Swaps in a nanobody against a cupin domain protein

The target is an (S)-ureidoglycine aminohydrolase cupin domain-containing protein from Actinomycetota.

Target sequence: MRAFSVRDAVLEADELDPAQIVSGTPAVSVLELGEGRGIWEITPGVVTDVEHDEIFVVLSGRATIEVEGGPAIEVGPGDVCLLDAGARTTWTVHETLRKVYQAH

Starting nanobody, numbered sequentially rather than by an antibody scheme: QVQLVESGGGVVQAGGSLRLSCAASGSLSSNHIWAWYRQAPGNVRRLVAAIKSFDGSTNYEDSVRGRFTISRDNAENTVSLQMNSLKPEDTAIYYCNVVWYKHPGSTGRESWGQGTQVTVSS

The predicted pose of the binder on its target:
Amino acid sequence: MRAFSVRDAVLEADELDPAQIVSGTPAVSVLELGEGRGIWEITPGVVTDVEHDEIFVVLSGRATIEVEGGPAIEVGPGDVCLLDAGARTTWTVHETLRKVYQAH
Amino acid sequence: QVQLVESGGGVVQAGGSLRLSCAASGSLSSNHIWAWYRQAPGNVRRLVAAIKSFDGSTNYEDSVRGRFTISRDNAENTVSLQMNSLKPEDTAIYYCNVVWYKHPGSTGRESWGQGTQVTVSS
Repeated sequence: MRAFSVRDAVLEADELDPAQIVSGTPAVSVLELGEGRGIWEITPGVVTDVEHDEIFVVLSGRATIEVEGGPAIEVGPGDVCLLDAGARTTWTVHETLRKVYQAH
Repeated sequence: QVQLVESGGGVVQAGGSLRLSCAASGSLSSNHIWAWYRQAPGNVRRLVAAIKSFDGSTNYEDSVRGRFTISRDNAENTVSLQMNSLKPEDTAIYYCNVVWYKHPGSTGRESWGQGTQVTVSS
């Protein structure tokens, strides 16, 4: 058994393809915890992505996530989110968002 | 960094079959998602079929379900689309697509082929 502070974890910068950036200067950081689990953070900006199967819980921050052809949904601290592989998303990050995730 | 080359398009009579193939140059992660999209004249590009490299699970547009089969070969870094019982409405440019991930927590990287024409005559 091991325990980690999501709030206080030190994350390493992760590569974000410039083609995914719609506006701003968002930057992604991650700490991998093994088995597709980790802590992930993104700073304000607008980015696109094509998602894995993933569950995540938002610890801090705020974003609006729009799935292509679907509604825009706001997410913030305490929200649990489920992403389906192949979903094309646009994230509008309002406040630096940190999440804990399990992805496949 | 990953380039895709499609092949197998052409002209076929309604009711016929074609097999599209797409090969990737460069390294793909163990987790990647292959897809075929198509674009008919005057329309937006739409998903036709997708397959996850990891477990082989598939997703199909309703209009092709039961007629088209997507498959992949992880060793050869290829994806194929077997198209049976073709109809004139299947006429489109077909595009190969792959989404791959540097690691499980990363955002997806995406590559597109240049497209291959499929024309189904009545």

Every structure and every shift in binding described here is computed, not measured.

Q: With the starting nanobody as the template, what does G105V do in its CDR3 loop?

A: It is predicted to weaken binding sharply. The binder's Gly105 makes a backbone hydrogen bond to the target's Trp40, whereas the mutant has no reliable pose. A branched side chain may lack room here, or may forbid a backbone shape that glycine allows.

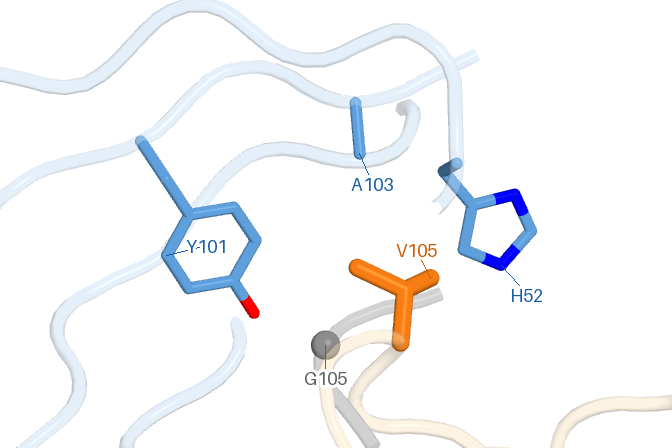
G105V near the target's His52, Tyr101 and Ala103, with the old side chain gray, the new one orange and target residues blue. Only one of the repeated predictions is pictured each time, with dashes for its possible hydrogen bonds; some don't hold up in repeat predictions, and the text doesn't count them.

Q: What about G108W, farther along CDR3?

A: This swap is expected to hurt badly. The backbone of the binder's Gly108 hydrogen-bonds to the target's Gln20 and Asp49. The mutant cannot be placed with confidence, plausibly because a bulky indole prevents such a close approach.

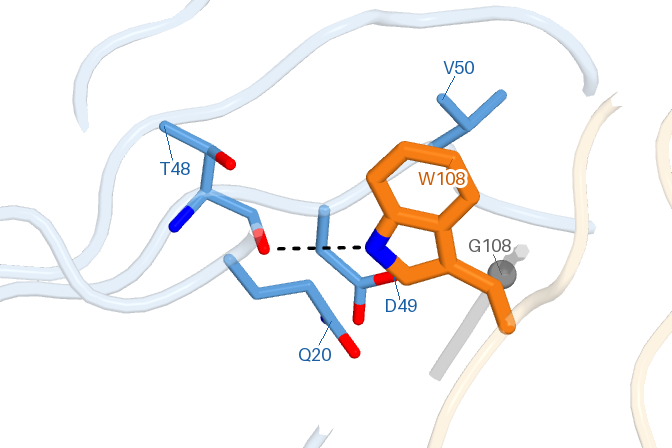
G108W beside the target's Gln20, Asp49 and Val50.

Q: How does a mutant with H103D and R109M, both in CDR3, fare?

A: The pair is predicted to be strongly deleterious. The binder's His103 hydrogen-bonds to the target's Asp14 and rests against Val30 and Glu32, while the binder's Arg109 only grazes the target's Glu15. The mutant's pose is uncertain. Aspartate could be repelled by its acidic neighbors, though neither swap is isolated.

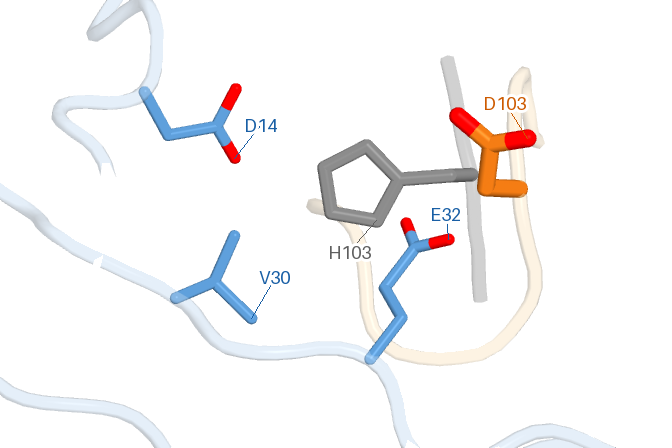
H103D among the target's Asp14, Val30 and Glu32.

Q: What follows from N31M in CDR1?

A: It is predicted to strengthen binding greatly. The binder's Asn31 hardly reaches the target's His104, but methionine lies against both His52 and His104. The binder's Phe54 also comes to rest on that His104. A longer, flexible, nonpolar side chain seems well suited to covering these rings. This mutant becomes the template.

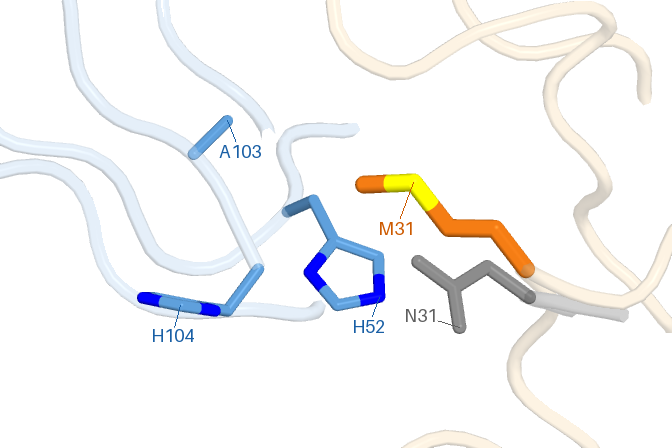
N31M with the target's His52, Ala103 and His104.

Q: What is the effect of V99T in CDR3?

A: It is expected to hurt, so the template stays. Valine and threonine both touch the target's Val50, and the binder's His103 even gains a hydrogen bond to the target's Glu32. The two side chains have similar shapes, so the likely cost is putting a hydroxyl in place of a methyl beside a hydrophobic partner.

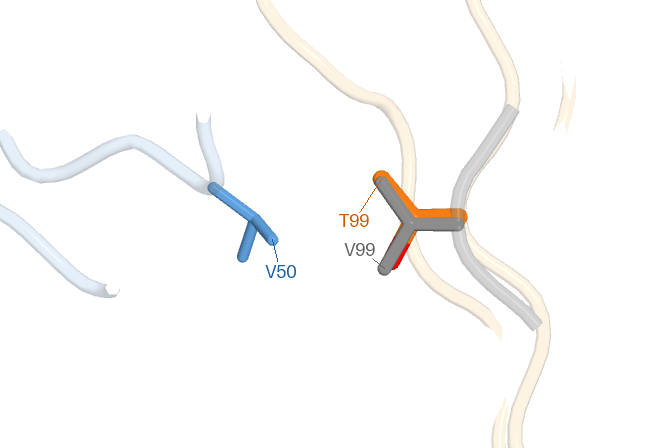
V99T next to the target's Val50.

Q: What happens when Y101G and G108H are combined in CDR3?

A: Together they are predicted to weaken binding severely. The binder's Tyr101 hydrogen-bonds to the backbone of the target's Val50 and Glu51 and leans on His52, while the binder's Gly108 bonds through its own backbone to the target's Gln20 and Asp49. No dependable pose emerges. Removing one ring and crowding in another could each be responsible.

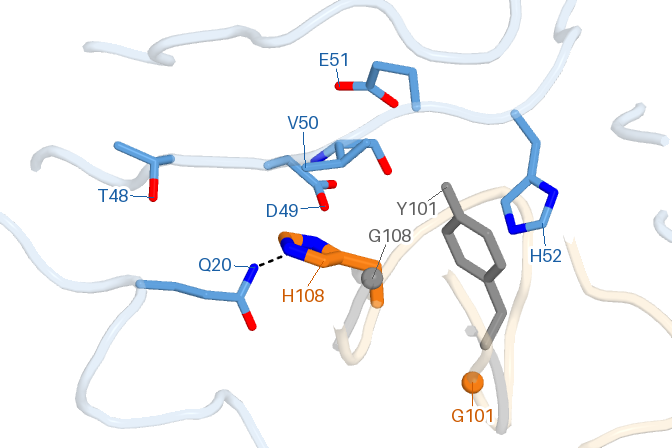
Y101G and G108H around the target's Gln20, Asp49, Val50, Glu51 and His52.

Q: And M31G in CDR1 together with N97Y at the base of CDR3?

A: This mutant is expected to hurt considerably. Glycine gives up methionine's hold on the target's His52 and only brushes His104, and the binder's His103 leaves the target's Val30. In return, the new Tyr97 hydrogen-bonds to the target's Arg88, which asparagine scarcely touched, and the binder's Glu110 meets the target's Val50. Losing methionine probably matters, given its earlier benefit, but tyrosine's own effect is unknown.

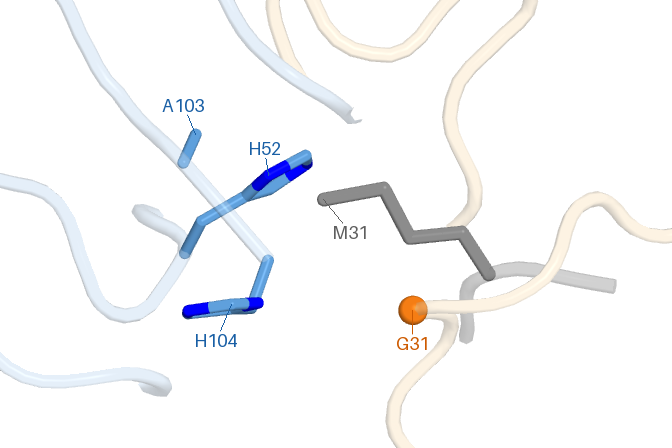
M31G near the target's His52, Ala103 and His104.

Q: How do H103N and G105D act together in CDR3?

A: They are predicted to be highly deleterious. In the template, the binder's His103 engages the target's Asp14, Val30 and Glu32, and the binder's Gly105 bonds to the target's Trp40. The mutant has no trustworthy placement. Asparagine offers less surface than histidine, and aspartate brings bulk and negative charge to an acidic region, so either may contribute.

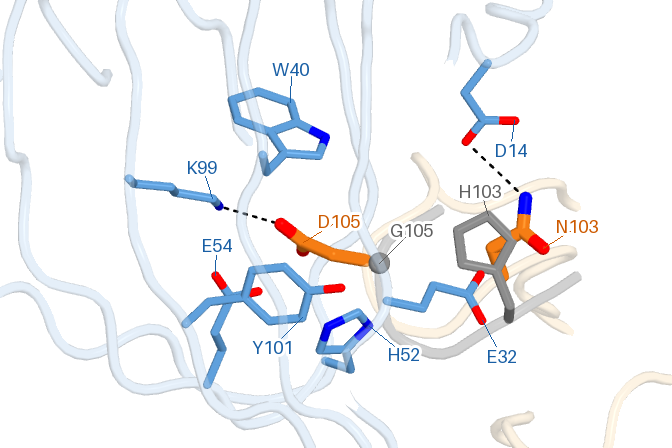
H103N and G105D with the target's Asp14, Glu32, Trp40 and Glu54.

Q: What does R109F do in CDR3?

A: It is expected to help. In this template the binder's Arg109 forms a salt bridge with the target's Glu15, hydrogen-bonds to its backbone and touches Asp17. Phenylalanine forfeits the polar bonds but lies against both residues, and the binder's His103 fits more closely against the target's Asp14. An exposed salt bridge competes with water, so a flat ring covering this loop may be worth more. The mutant is the new template.

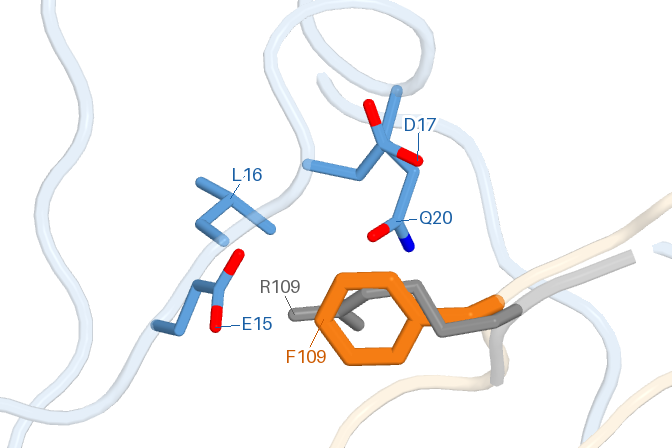
R109F alongside the target's Glu15, Leu16, Asp17 and Gln20.

Q: What comes of G108D in CDR3?

A: Binding is predicted to weaken markedly. The binder's Gly108 makes a backbone hydrogen bond to the target's Asp49, and with aspartate the pose is unresolved. Charge repulsion is possible, but neutral tryptophan also fares badly, so a lack of room or backbone freedom explains both more simply.

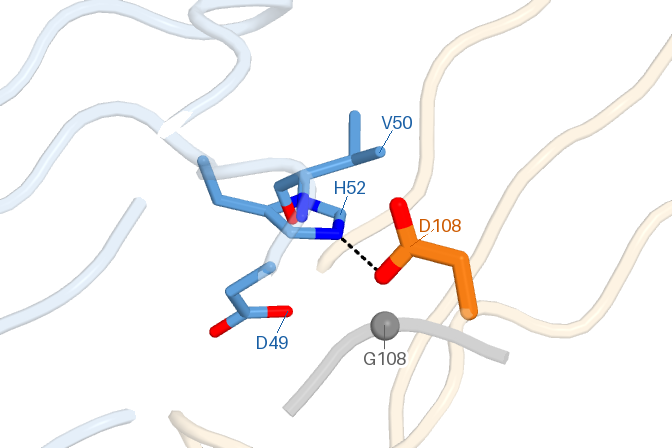
G108D close to the target's Asp49, Val50 and His52.

Q: What is the result of F54G in CDR2 with W100G in CDR3?

A: The pair is predicted to be beneficial. The binder's Phe54 loses its contact with the target's His104, and position 100 has no lasting target contact before or after. Elsewhere, the binder's Tyr101 and Phe109 gain contact with the target's Glu51 and Leu16 respectively, while the binder's Gly105 loses its bond to the target's Trp40. The loops may settle differently without the two rings, but the contacts do not clearly explain the gain, and neither swap can be credited alone. Both enter the template.

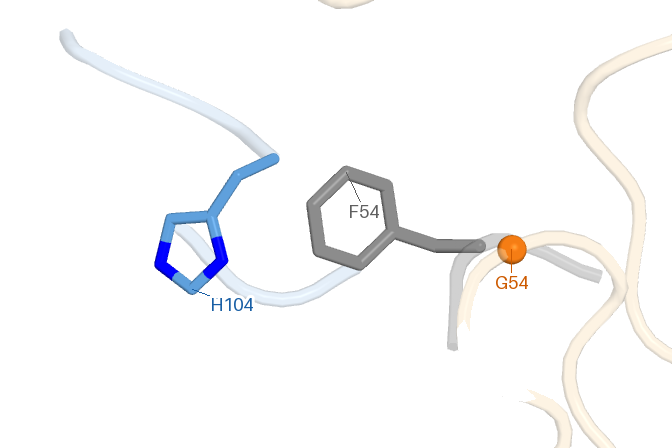
F54G near the target's His104.

Q: How does M31T in CDR1 compare with this template?

A: It is expected to hurt and is not kept. The binder's Met31 lies against the target's His52, whereas threonine makes no stable contact. The binder's Thr107 also slips off the target's Leu16. Like asparagine and glycine, threonine appears too short to do methionine's job.

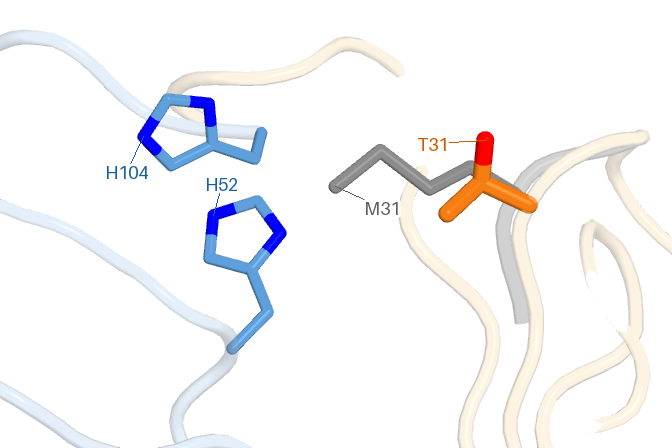
M31T with the target's His52 and His104.

Q: What does H103R bring to CDR3?

A: The swap is predicted to weaken binding, leaving the template as it is. Arginine forms salt bridges with the target's Asp14 and Glu32, and the binder's Pro104 gains contact with the target's Ala103. However, histidine's fit against the target's Asp14 and Val30 is lost, and the binder's Thr107 and Phe109 both leave the target's Leu16. Matching charges apparently does not repay the disturbed packing.

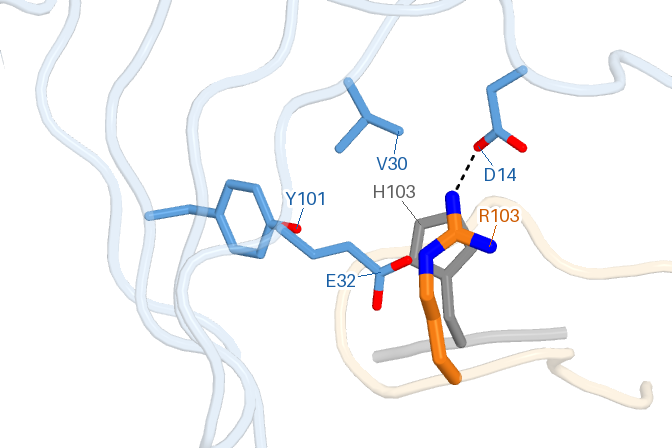
H103R among the target's Asp14, Val30, Glu32 and Tyr101.

Q: What if CDR3 carries both Y101H and G108H?

A: The combination is expected to hurt a great deal. The binder's Tyr101 lies along the target's Val50, Glu51 and His52 and bonds to the backbone there, while the binder's Gly108 bonds to the target's Asp49. The mutant cannot be positioned reliably. Both swaps disturb the grip on the same stretch of target, and their effects cannot be separated here.

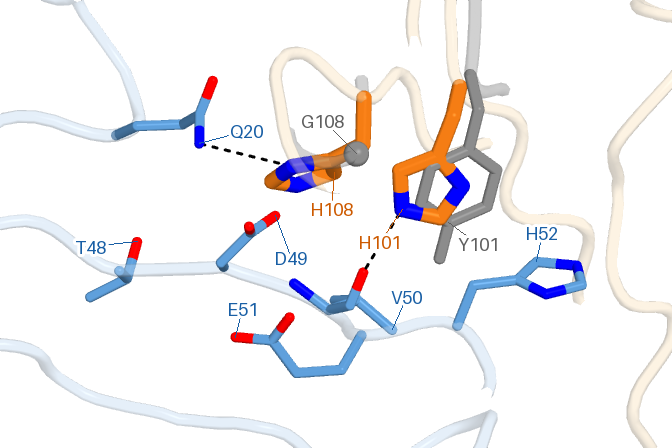
Y101H and G108H around the target's Asp49, Val50, Glu51 and His52.

Q: How do the CDR3 swaps P104L and T107S fare together?

A: They are predicted to be very deleterious. The binder's Pro104 sits against the target's Gly36, and the binder's Thr107 touches the target's Leu16 and Asp49 while hydrogen-bonding to Gln20. The mutant's pose is in doubt. Leucine lacks proline's rigidity, and serine keeps the hydroxyl but drops a methyl, so loop shape, packing or both may suffer.

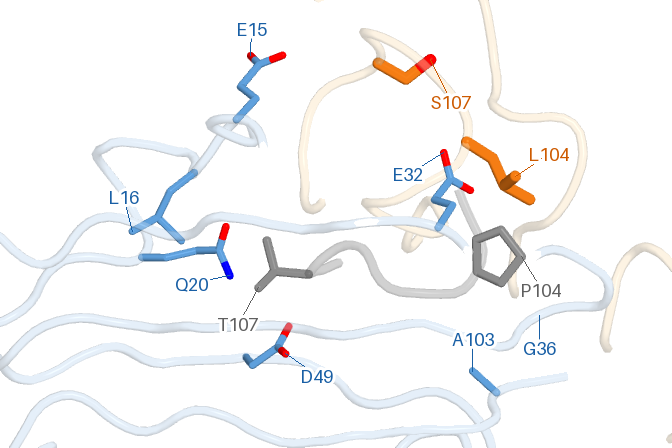
P104L and T107S, laid onto the template's pose, near the target's Leu16, Gln20, Gly36 and Asp49.

Q: What is the effect of G105N in CDR3?

A: It is predicted to weaken binding substantially. By now the binder's Gly105 only skims the target's Trp40 and Tyr101. Asparagine presses against that tyrosine, but the binder's Phe109 loses the target's Leu16. As with valine, adding a side chain seems to strain the loop, suggesting that glycine matters even without its hydrogen bond.

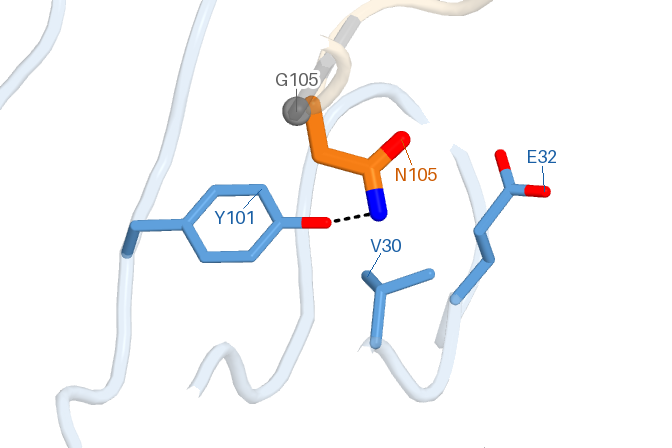
G105N beside the target's Val30, Glu32 and Tyr101.

Q: What does Y101H do by itself in CDR3?

A: It is expected to hurt severely. The binder's Tyr101 bonds to the backbone of the target's Val50 and Glu51 and covers these residues and His52, but the histidine mutant finds no convincing pose. Its smaller ring probably cannot span the same distance. This swap is thus damaging even without G108H.

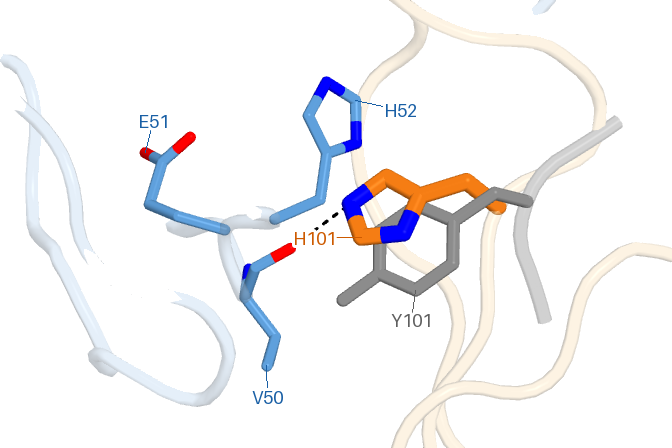
Y101H with the target's Val50, Glu51 and His52.

Q: What happens with G105V and G108D together in CDR3?

A: The pair is predicted to be strongly deleterious, as each swap is alone on an earlier template. This time a pose is obtained, with the binder's Val105 against the target's Trp40 and Tyr101, but the binder's Asp108 loses glycine's bond to the target's Asp49. The binder's Tyr37 gains packing with the target's Arg88, and its Lys52 reaches the target's His52 and the backbone of His104. Meanwhile, the binder's Met31, Tyr101 and Lys102 lose packing on the target's His52, packing on Glu51 and a salt bridge to Glu15, respectively. The new contacts seem to reflect a shifted, poorer fit.

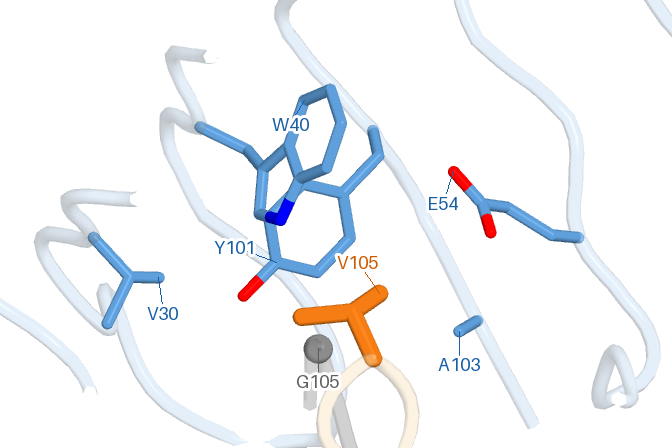
G105V among the target's Val30, Trp40, Tyr101 and Ala103.

Q: How does Y101T fare in CDR3?

A: It is predicted to weaken binding greatly. The binder's Tyr101 runs along the target's chain from Val50 to His52, and with threonine no credible pose remains. A hydroxyl alone is evidently insufficient. Taken with histidine's result, this suggests the site needs tyrosine's reach and broad ring.

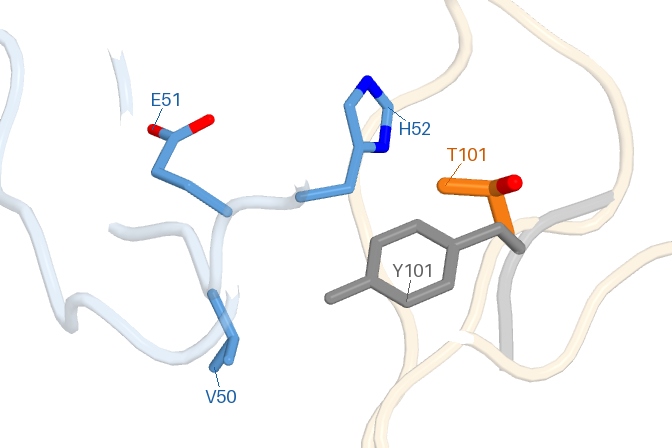
Y101T next to the target's Val50, Glu51 and His52.

The best design carries N31M, F54G, W100G and R109F. It is predicted to bind much more strongly than the starting nanobody, and its interface is modelled with confidence.

Final sequence: QVQLVESGGGVVQAGGSLRLSCAASGSLSSMHIWAWYRQAPGNVRRLVAAIKSGDGSTNYEDSVRGRFTISRDNAENTVSLQMNSLKPEDTAIYYCNVVGYKHPGSTGFESWGQGTQVTVSS

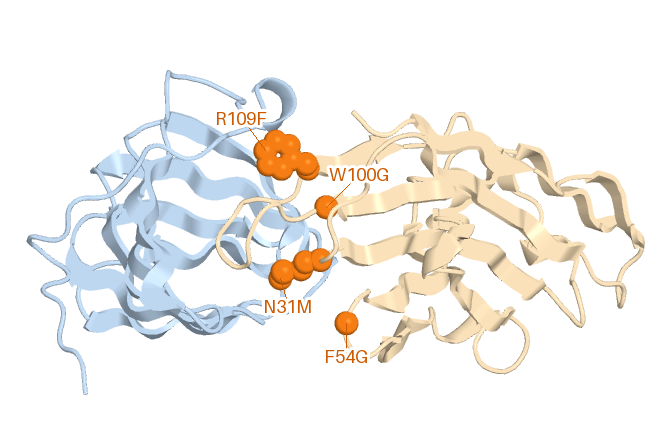
The final complex, with the target pale blue, the binder pale orange and side chains that differ from the start as orange spheres.

The predictions favor a binder whose CDR3 fits closely and carries most of the interface. They favor Tyr101 along the target's Val50 to His52, nonpolar Val99 against the target's Val50, and His103 between the target's Asp14, Val30 and Glu32. Positions 105 and 108 do best as glycine. Pro104 and Thr107 look worth keeping, although they are only changed together. Nonpolar coverage is also rewarded, with a long methionine at binder position 31 against the target's His52 and phenylalanine at 109 over the target's Glu15 to Asp17. Glycines at 54 and 100 are favored as a pair.

Other contacts persist without being tested. The binder's Ile33 and Lys52 rest on the target's Ala85, its Lys52 and Lys102 pair with the target's Asp53 and Glu15, and its Tyr37 and Glu110 hold the target's Arg88.

The predictions argue against side chains at binder positions 105 and 108, smaller residues at 101, short ones at 31 and a polar one at 99. They also discourage choosing by charge alone: although the target's surface is acidic, arginine is outdone by a ring at both 103 and 109.